The target is the VOC domain of 4-hydroxyphenylpyruvate dioxygenase from Neurospora crassa. The site is a stretch of beta strands rich in aromatic and aliphatic side chains, bordered by helices and loops that carry several charged residues. The binder is a helical miniprotein of 85 residues. All structures here are modeled, so every effect on binding is a prediction rather than a measurement.

Target sequence: GYDHVTWWVGNAKQAASYYNTVFGFKTLAYRGLETGSRYFASYVVGNADVRFVFTSPIRSQKCLPEEEPISDADRKLLQECHEHLEKHGDAVKDVAFEVDNVDGVFHKAVAAGADVVQEPTTLTDKMHGSVRTAVIRTYGDTTHTLISR

Starting binder: MSPKAIFLIMKFTGVLEDLPAFVQGMFLGGFLSMFNRGEPTKEEIFDEVERVAEEALKHGDLSEEDKKKLEEAKEEMKRLVRNIN

The predicted pose of the binder on its target:
């Protein structure tokens, strides 16, 4: 399924290597400068039906020149990632769940007190068609992504 | 995965937040695998919590403070499991 855990870590390559070596996970995918990601490196590792995505910032937002052509969204995300790393160190950022009914689970979570990060939204992915997602925060800084296809 | 399982795992992520990253990974990997295979009994969830806590201690890298946090997290997760209806 699409269940996965996203980690924000200081060094995504080292974290992925640790899971490869210690827990037998295999690297499934990479995203970074070589693939067009200017601000984040991500390694996807897996073991059977469990997937972890380790993400680290490539550069500090404090080291970016003022004229850097970074979107406001990317700047905020980069800042959030560094703040998370300062507060927690290497840590889980998001646990994603594949669900049959994103809207149903989302509304139950909000009724139980979860904070809304993203309302249910349909995204079109050229490789996989449409996906439905929502994002909530329940018990600290960790978010939860609900996803269906 | 059922909504009940999802909400339980969400509560677990909160309990695990202050533990070292490798401990969080061991618990979350175990729970996601177990709940994706079916609906575990309370006993099966209890056993998984105990098993993972023991494996984390065997890795040998935990400070005394982290061992205390692990024991507290273990007890809190067991409490959450007892309260499932």

At the start, the binder's first helix lays I6, I9 and M10 against target F97. Its second helix reaches target W7, Y18, F23 and V92, and its third rests H59 on target F23. Each round makes several replacements in the best design so far.

Round 1 makes P3E in the first helix and N36E in the second. Binder P3 has no steady partner, while N36 hydrogen-bonds to target D3. This variant is predicted to be a stronger binder than the starting design, and both replacements are carried forward. E3 lies against target V105 and forms a salt bridge with K108, while E36 meets target Y2 and D49 and hydrogen-bonds to the Y2 backbone. Either new polar anchor could explain the gain.

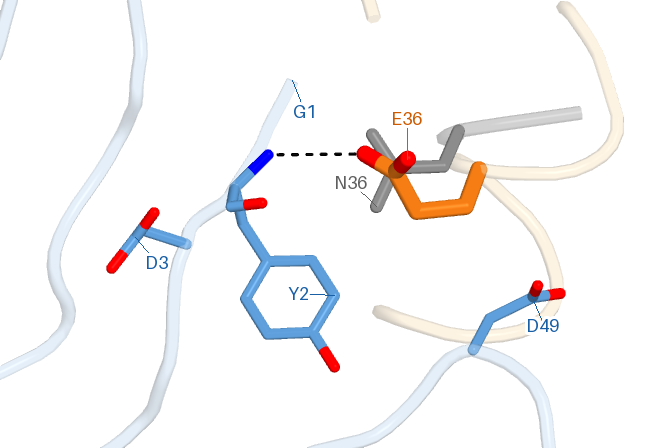
N36E, with the old side chain in gray, the new one in orange, and target G1, Y2, D3 and D49 in blue. These views use one predicted model apiece and draw its polar contacts as dashes; only those that persist from model to model count as bonds in the text.

Round 2 pairs M10H with L28A. Binder M10 sits among target F97, I136 and H144, and L28, in the second helix, touches target V92. Set against the best design so far, the variant's computed binding is far inferior. No reliable placement emerges. A polar ring and a shortened side chain may each cost hydrophobic packing.

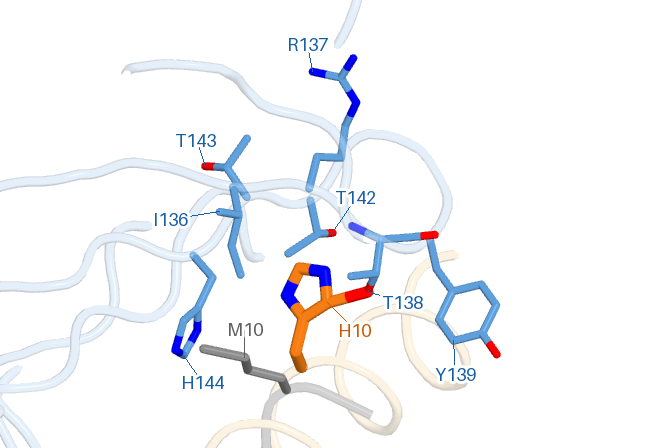
M10H beside target I136, T138, Y139 and H144.

Round 3 tries M10W in that same pocket, along with E36Y, which replaces the glutamate bonded to the backbone of target Y2. The pair is predicted to be highly unfavorable for binding. W10 reaches further, adding target A109, Y139 and L146, but Y36 keeps only D49, and binder M1 and L32 also lose target Y2. A bigger side chain's extra contacts apparently cannot offset loosening elsewhere.

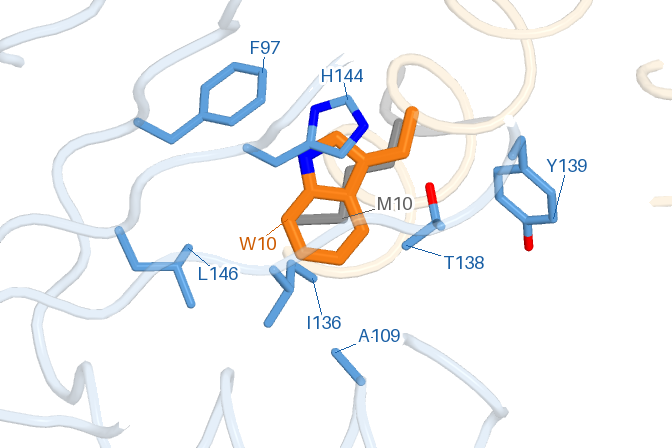
M10W among target F97, I136, Y139, H144 and L146.

Round 4 combines I6M, K11Q, E17L and L32I. Binder I6, K11 and L32 touch target F97, Y139 and Y2, respectively. E17 rests on target H88 and hydrogen-bonds to the loop at D141 and T142, close to D141's negative charge. With these replacements, the modeled binder appears to hold the target about as tightly, and they are not kept. M6 adds target V99 and V105, I32 adds V50, Q11 stays on Y139, and L17 retains only H88. Added packing and relief of charge repulsion may balance the lost hydrogen bonds.

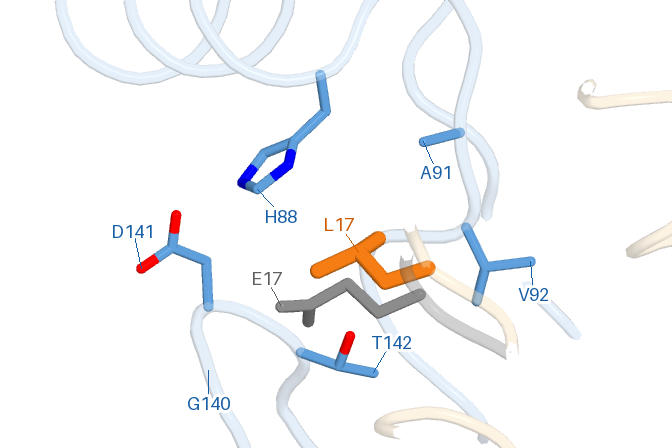
E17L near target H88, D141 and T142.

Round 5 repeats E17L alongside F7Y, G14I and R37K. Binder F7 lies on target V105, K108 and A109, G14 grazes Y139, and R37 forms a salt bridge with D49. The complex is predicted to form less readily. I14 now leans on target Y139 and L17 on H88, but Y7 loses A109, and K37 finds no lasting partner. Keeping a positive charge does not preserve the salt bridge here, which may contribute to the decline.

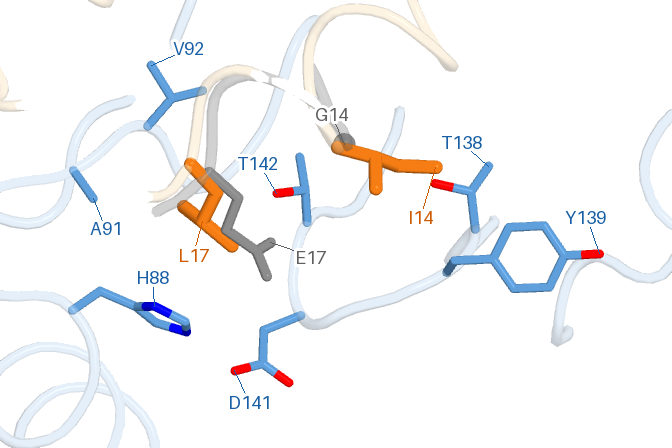
E17L and G14I with target H88, Y139 and D141.

Round 6 brings M10R, Q24V, G29K and S33R. Binder M10 occupies its pocket, Q24 contacts target W7 and V92, and G29 and S33 skim the surface around target V50. The variant shows greatly reduced binding in the prediction. It docks differently, with R10 pairing with target D49, V24 on V95, K29 bonded to the D90 backbone and R33 unengaged. The original, largely nonpolar interface probably cannot accommodate so much added charge.

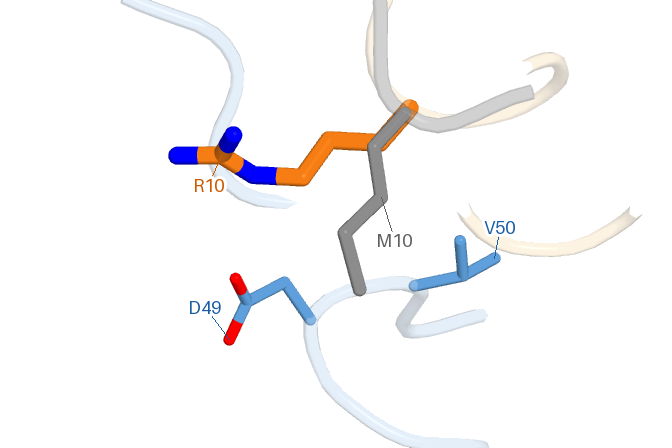
M10R near target D49 and V50, with the earlier binder overlaid on the variant's pose.

Round 7 makes I6W and G14Y in the first helix, where I6 touches target F97 and G14 brushes target Y139. This variant is expected to be a much weaker binder than the best design so far. Its position on the target is uncertain, so contacts offer no explanation, though the two large rings may crowd the helix's contact face.

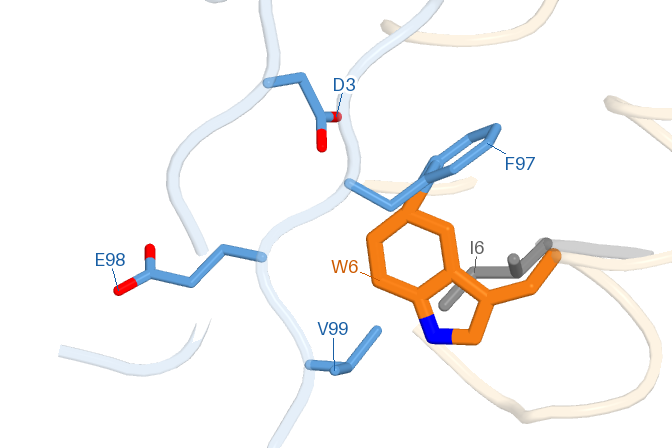
I6W beside target D3, F97 and V99.

Round 8 tests G14E, G25N, L28V and R37Q. Binder G14 lies near target Y139, and G25 lightly touches W7, Y19 and F52. L28 meets target V92, and R37 pairs with D49. Compared with the best design so far, predicted binding is far inferior, with no dependable complex to inspect. One possibility is that glycine at 25 lets the second helix approach the target's aromatic rings, where asparagine would be too large and polar.

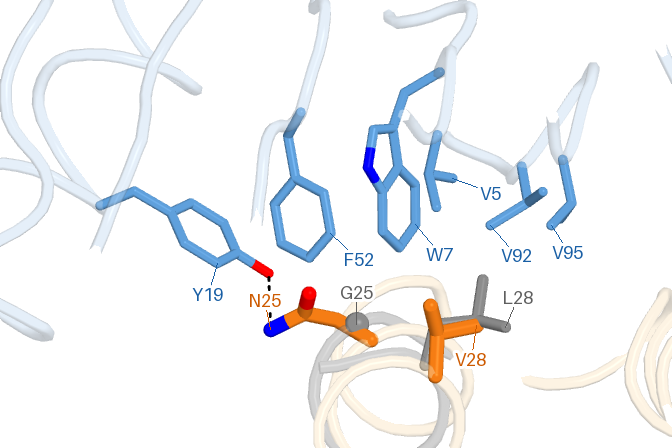
G25N and L28V with target W7, Y19, F52 and V92.

Round 9 makes E17M and R51Y. Binder E17 holds target H88 and the D141 loop, while R51, in the third helix, has no regular contact. The combination is computed to be unfavorable for binding. M17 keeps only target H88, Y51 stays unengaged, and binder Q24 loses its packing against target V92. The loop hydrogen bonds seem to be given up with nothing in return.

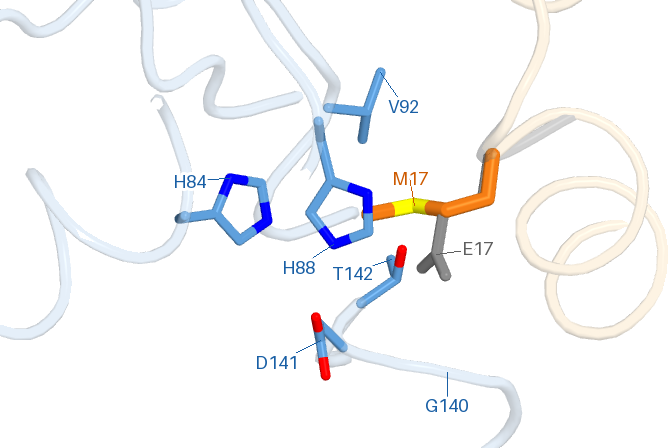
E17M near target H84, H88, D141 and T142.

Round 10 tries F7L and G14A, replacing the ring that spans target V105, K108 and A109 and the glycine beside target Y139. With these, the binder appears in the model to bind less tightly. L7 reaches only target A109, A14 hardly meets T138 and Y139, and binder K11 slips off Y139. Thinner packing along the first helix is a plausible cause.

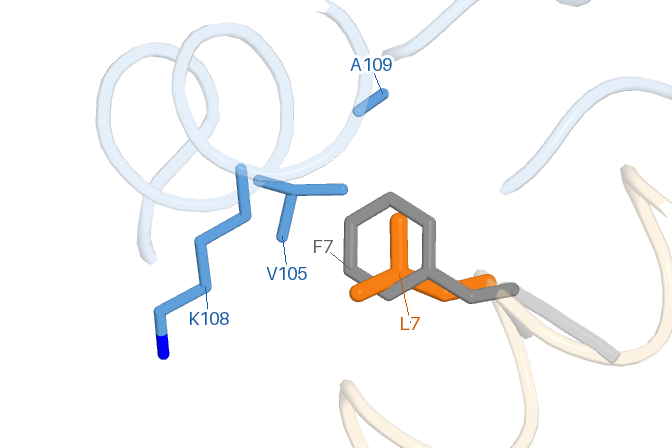
F7L beside target V105, K108 and A109.

Round 11 combines I6R, G14P, E17I and G29M. Binder I6 rests on target F97, and E17 on H88 and the D141 loop. G14 only grazes target Y139, as G29 does V50 and F52. The complex is predicted to form more readily, and all four replacements are carried forward. M29 settles among target Y19, F23, F25 and F52, an aromatic cluster well suited to a flexible, nonpolar side chain. R6 stretches across target F97, V99 and V105, P14 meets Y139, and I17 keeps H88 without the like charge near D141. Binder M10 gains a backbone hydrogen bond to target T138, although F7 lets go of K108 and A109. Filling the aromatic cluster is an attractive explanation, but no single replacement can be credited.

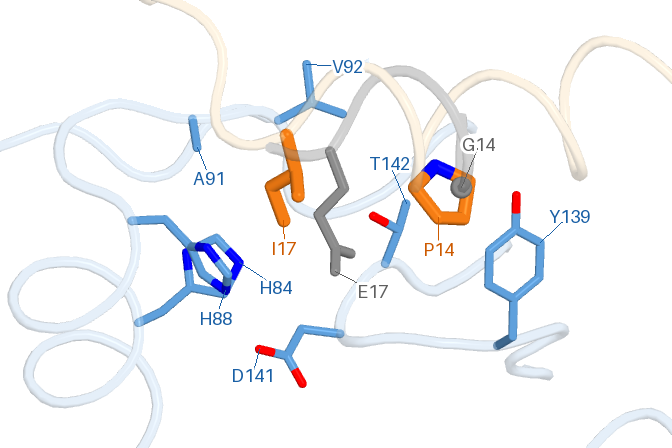
E17I and G14P with target H88, Y139 and D141.

Round 12 makes I9A, F22Y, M29R and E36P. Binder I9 touches target V95 and F97, F22 touches Y18, M29 fills the aromatic cluster, and E36 holds Y2. The variant shows sharply reduced predicted binding. The binder shifts, moving Y22 to target H88 and P36 to F23, while A9 and R29 scarcely make contact. Charge at the aromatic cluster, lost bulk at 9 and a proline within the second helix could all contribute.

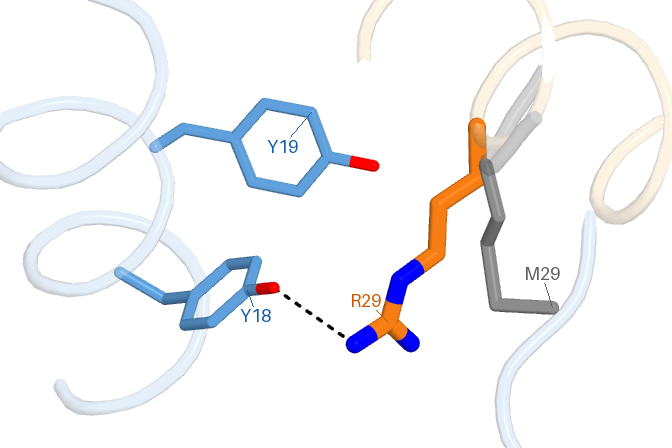
M29R near target Y18 and Y19, with the earlier binder overlaid on the variant's pose.

Round 13 pairs M1V with L32K. Binder M1 touches target G1, Y2 and F97, and L32 also meets Y2. In predicted binding, this variant is about the same as the best design so far, which stays in place. V1 loses target Y2, while K32 bonds to its backbone and adds D49 and V50. Backbone hydrogen bonds from the first helix to target T138 and Y139 disappear, so gains and losses may cancel.

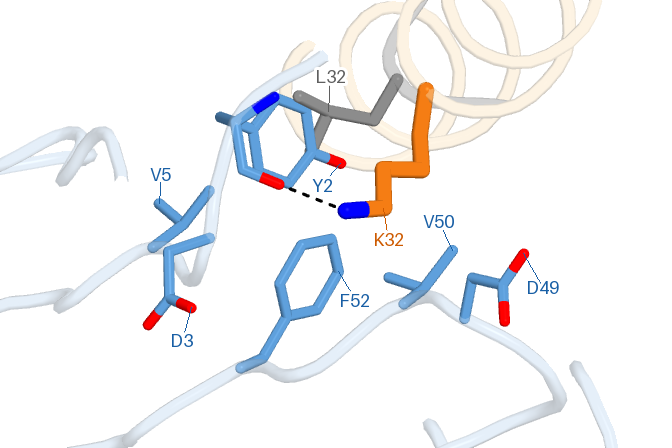
L32K among target Y2, D49 and V50.

Round 14 tests M10N, A21L, Q24V and G25V. Binder M10 sits in its pocket by target F97, A21 touches D90, Q24 hydrogen-bonds to the V92 backbone, and G25 faces W7, Y19 and F52. Set against the best design so far, computed binding is far inferior. The model finds no convincing arrangement. Asparagine probably fills the pocket poorly, and extra bulk at 21 and 25 may push the second helix away.

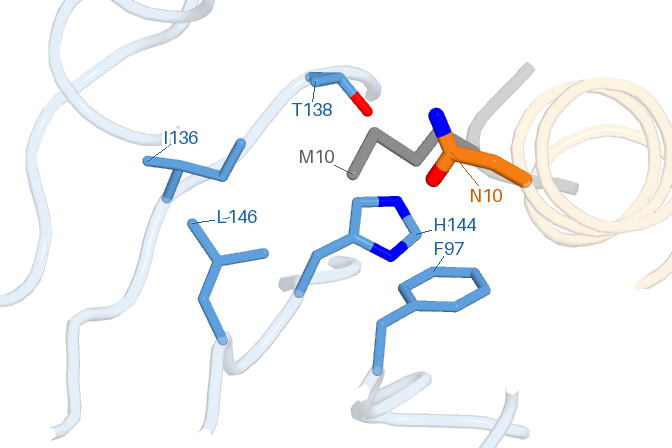
M10N among target F97, I136, T138 and H144.

Round 15 makes L32I and H59M. Binder L32 touches target Y2, while H59 rests on target F23 and hydrogen-bonds to Y18. The pair is predicted to be roughly neutral for binding and is not kept. I32 adds target V50, and M59 stays on F23 without the hydrogen bond, suggesting some latitude at both positions.

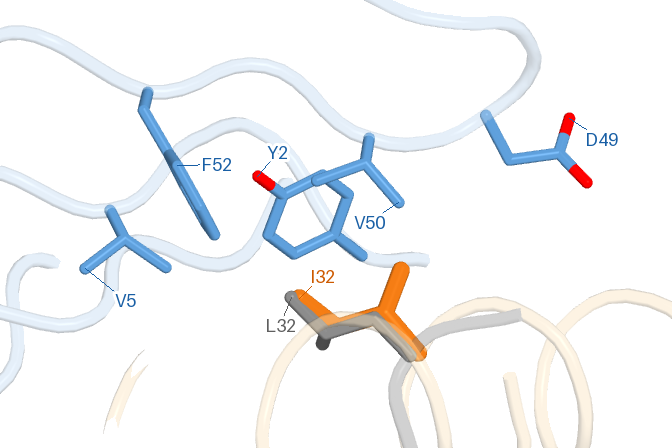
L32I beside target Y2, V5, V50 and F52.

Round 16 brings E3R, I9F, P14A and L28K. Binder E3 pairs with target K108, I9 lies on V95 and F97, P14 on Y139, and L28 among W7, F52 and V92. With these replacements, the binder is expected to bind far less tightly. No trustworthy pose is available, but arginine facing a lysine and a charge entering a hydrophobic patch are both likely liabilities.

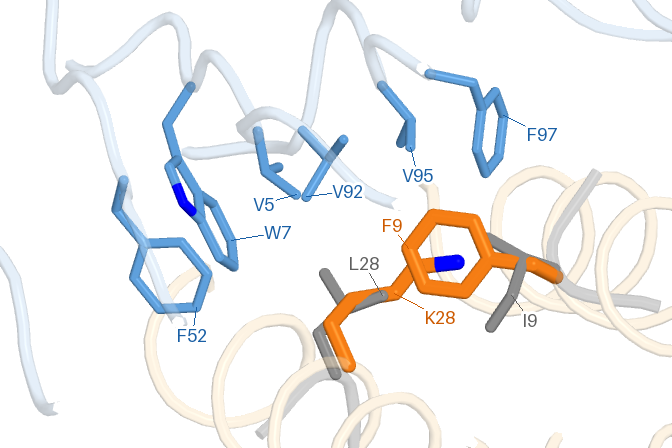
L28K and I9F with target W7, F52, V92, V95 and F97.

Round 17 tries M1H, E3Y, I9V and A21V. Binder M1 touches target G1, Y2 and F97, E3 pairs with K108, I9 meets V95 and F97, and A21 meets D90. The complex is predicted to form much less readily. V9 keeps its partners, and V21 adds target W7 and a backbone hydrogen bond to Y19. However, H1 and Y3 disengage, and binder M10 loses target I136 and T138, suggesting that the first helix is less well seated.

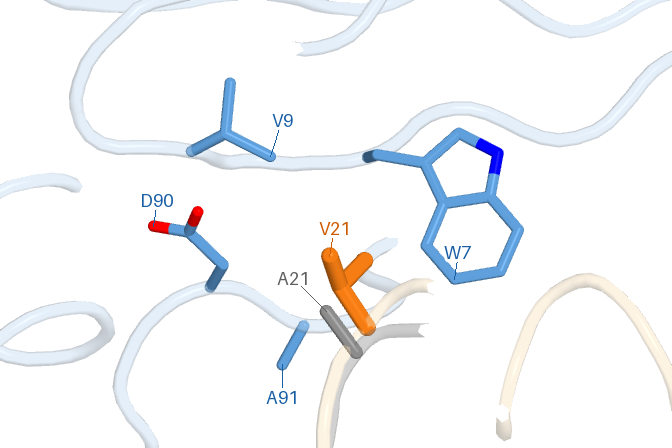
A21V near target W7, D90 and A91.

The best design overall is the one from round 11, carrying P3E, I6R, G14P, E17I, G29M and N36E. Its predicted binding is far better than that of the starting design, and its interface is modeled with confidence.

Final binder: MSEKARFLIMKFTPVLIDLPAFVQGMFLMGFLSMFERGEPTKEEIFDEVERVAEEALKHGDLSEEDKKKLEEAKEEMKRLVRNIN

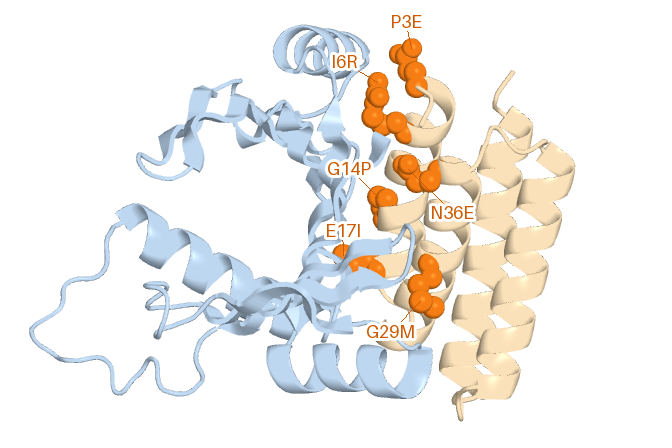
The whole final complex, with the target in pale blue, the binder in pale orange and side chains changed from the start as orange spheres.

The predictions favor a binder that covers this target's hydrophobic surface with two closely fitted helices, although replacements always come in groups, so each position's role is an inference. On the first helix, they favor isoleucine at 9 against target V95 and F97, and methionine at 10 among F97, I136 and H144. Every variant with histidine, tryptophan, arginine or asparagine at 10 fares far worse. Around that core, the favored combination has a long side chain at 6, proline at 14 against target Y139 and isoleucine at 17 against target H88, though a nonpolar residue at 17 does not guarantee a gain.

On the second helix, they favor small residues at 21 and 25, glutamine at 24 to bond with the backbone of target V92, and leucine at 28 and methionine at 29 against the target's aromatic rings. Polar anchors belong at the edges: binder E3 with target K108, E36 with the backbone of target Y2, and R37 with target D49. Binder positions 32 and 59 appear more forgiving. The predictions argue against charge at 10, 28 or 29, large aromatic rings at 6 and 14 together, and giving up the edge anchors.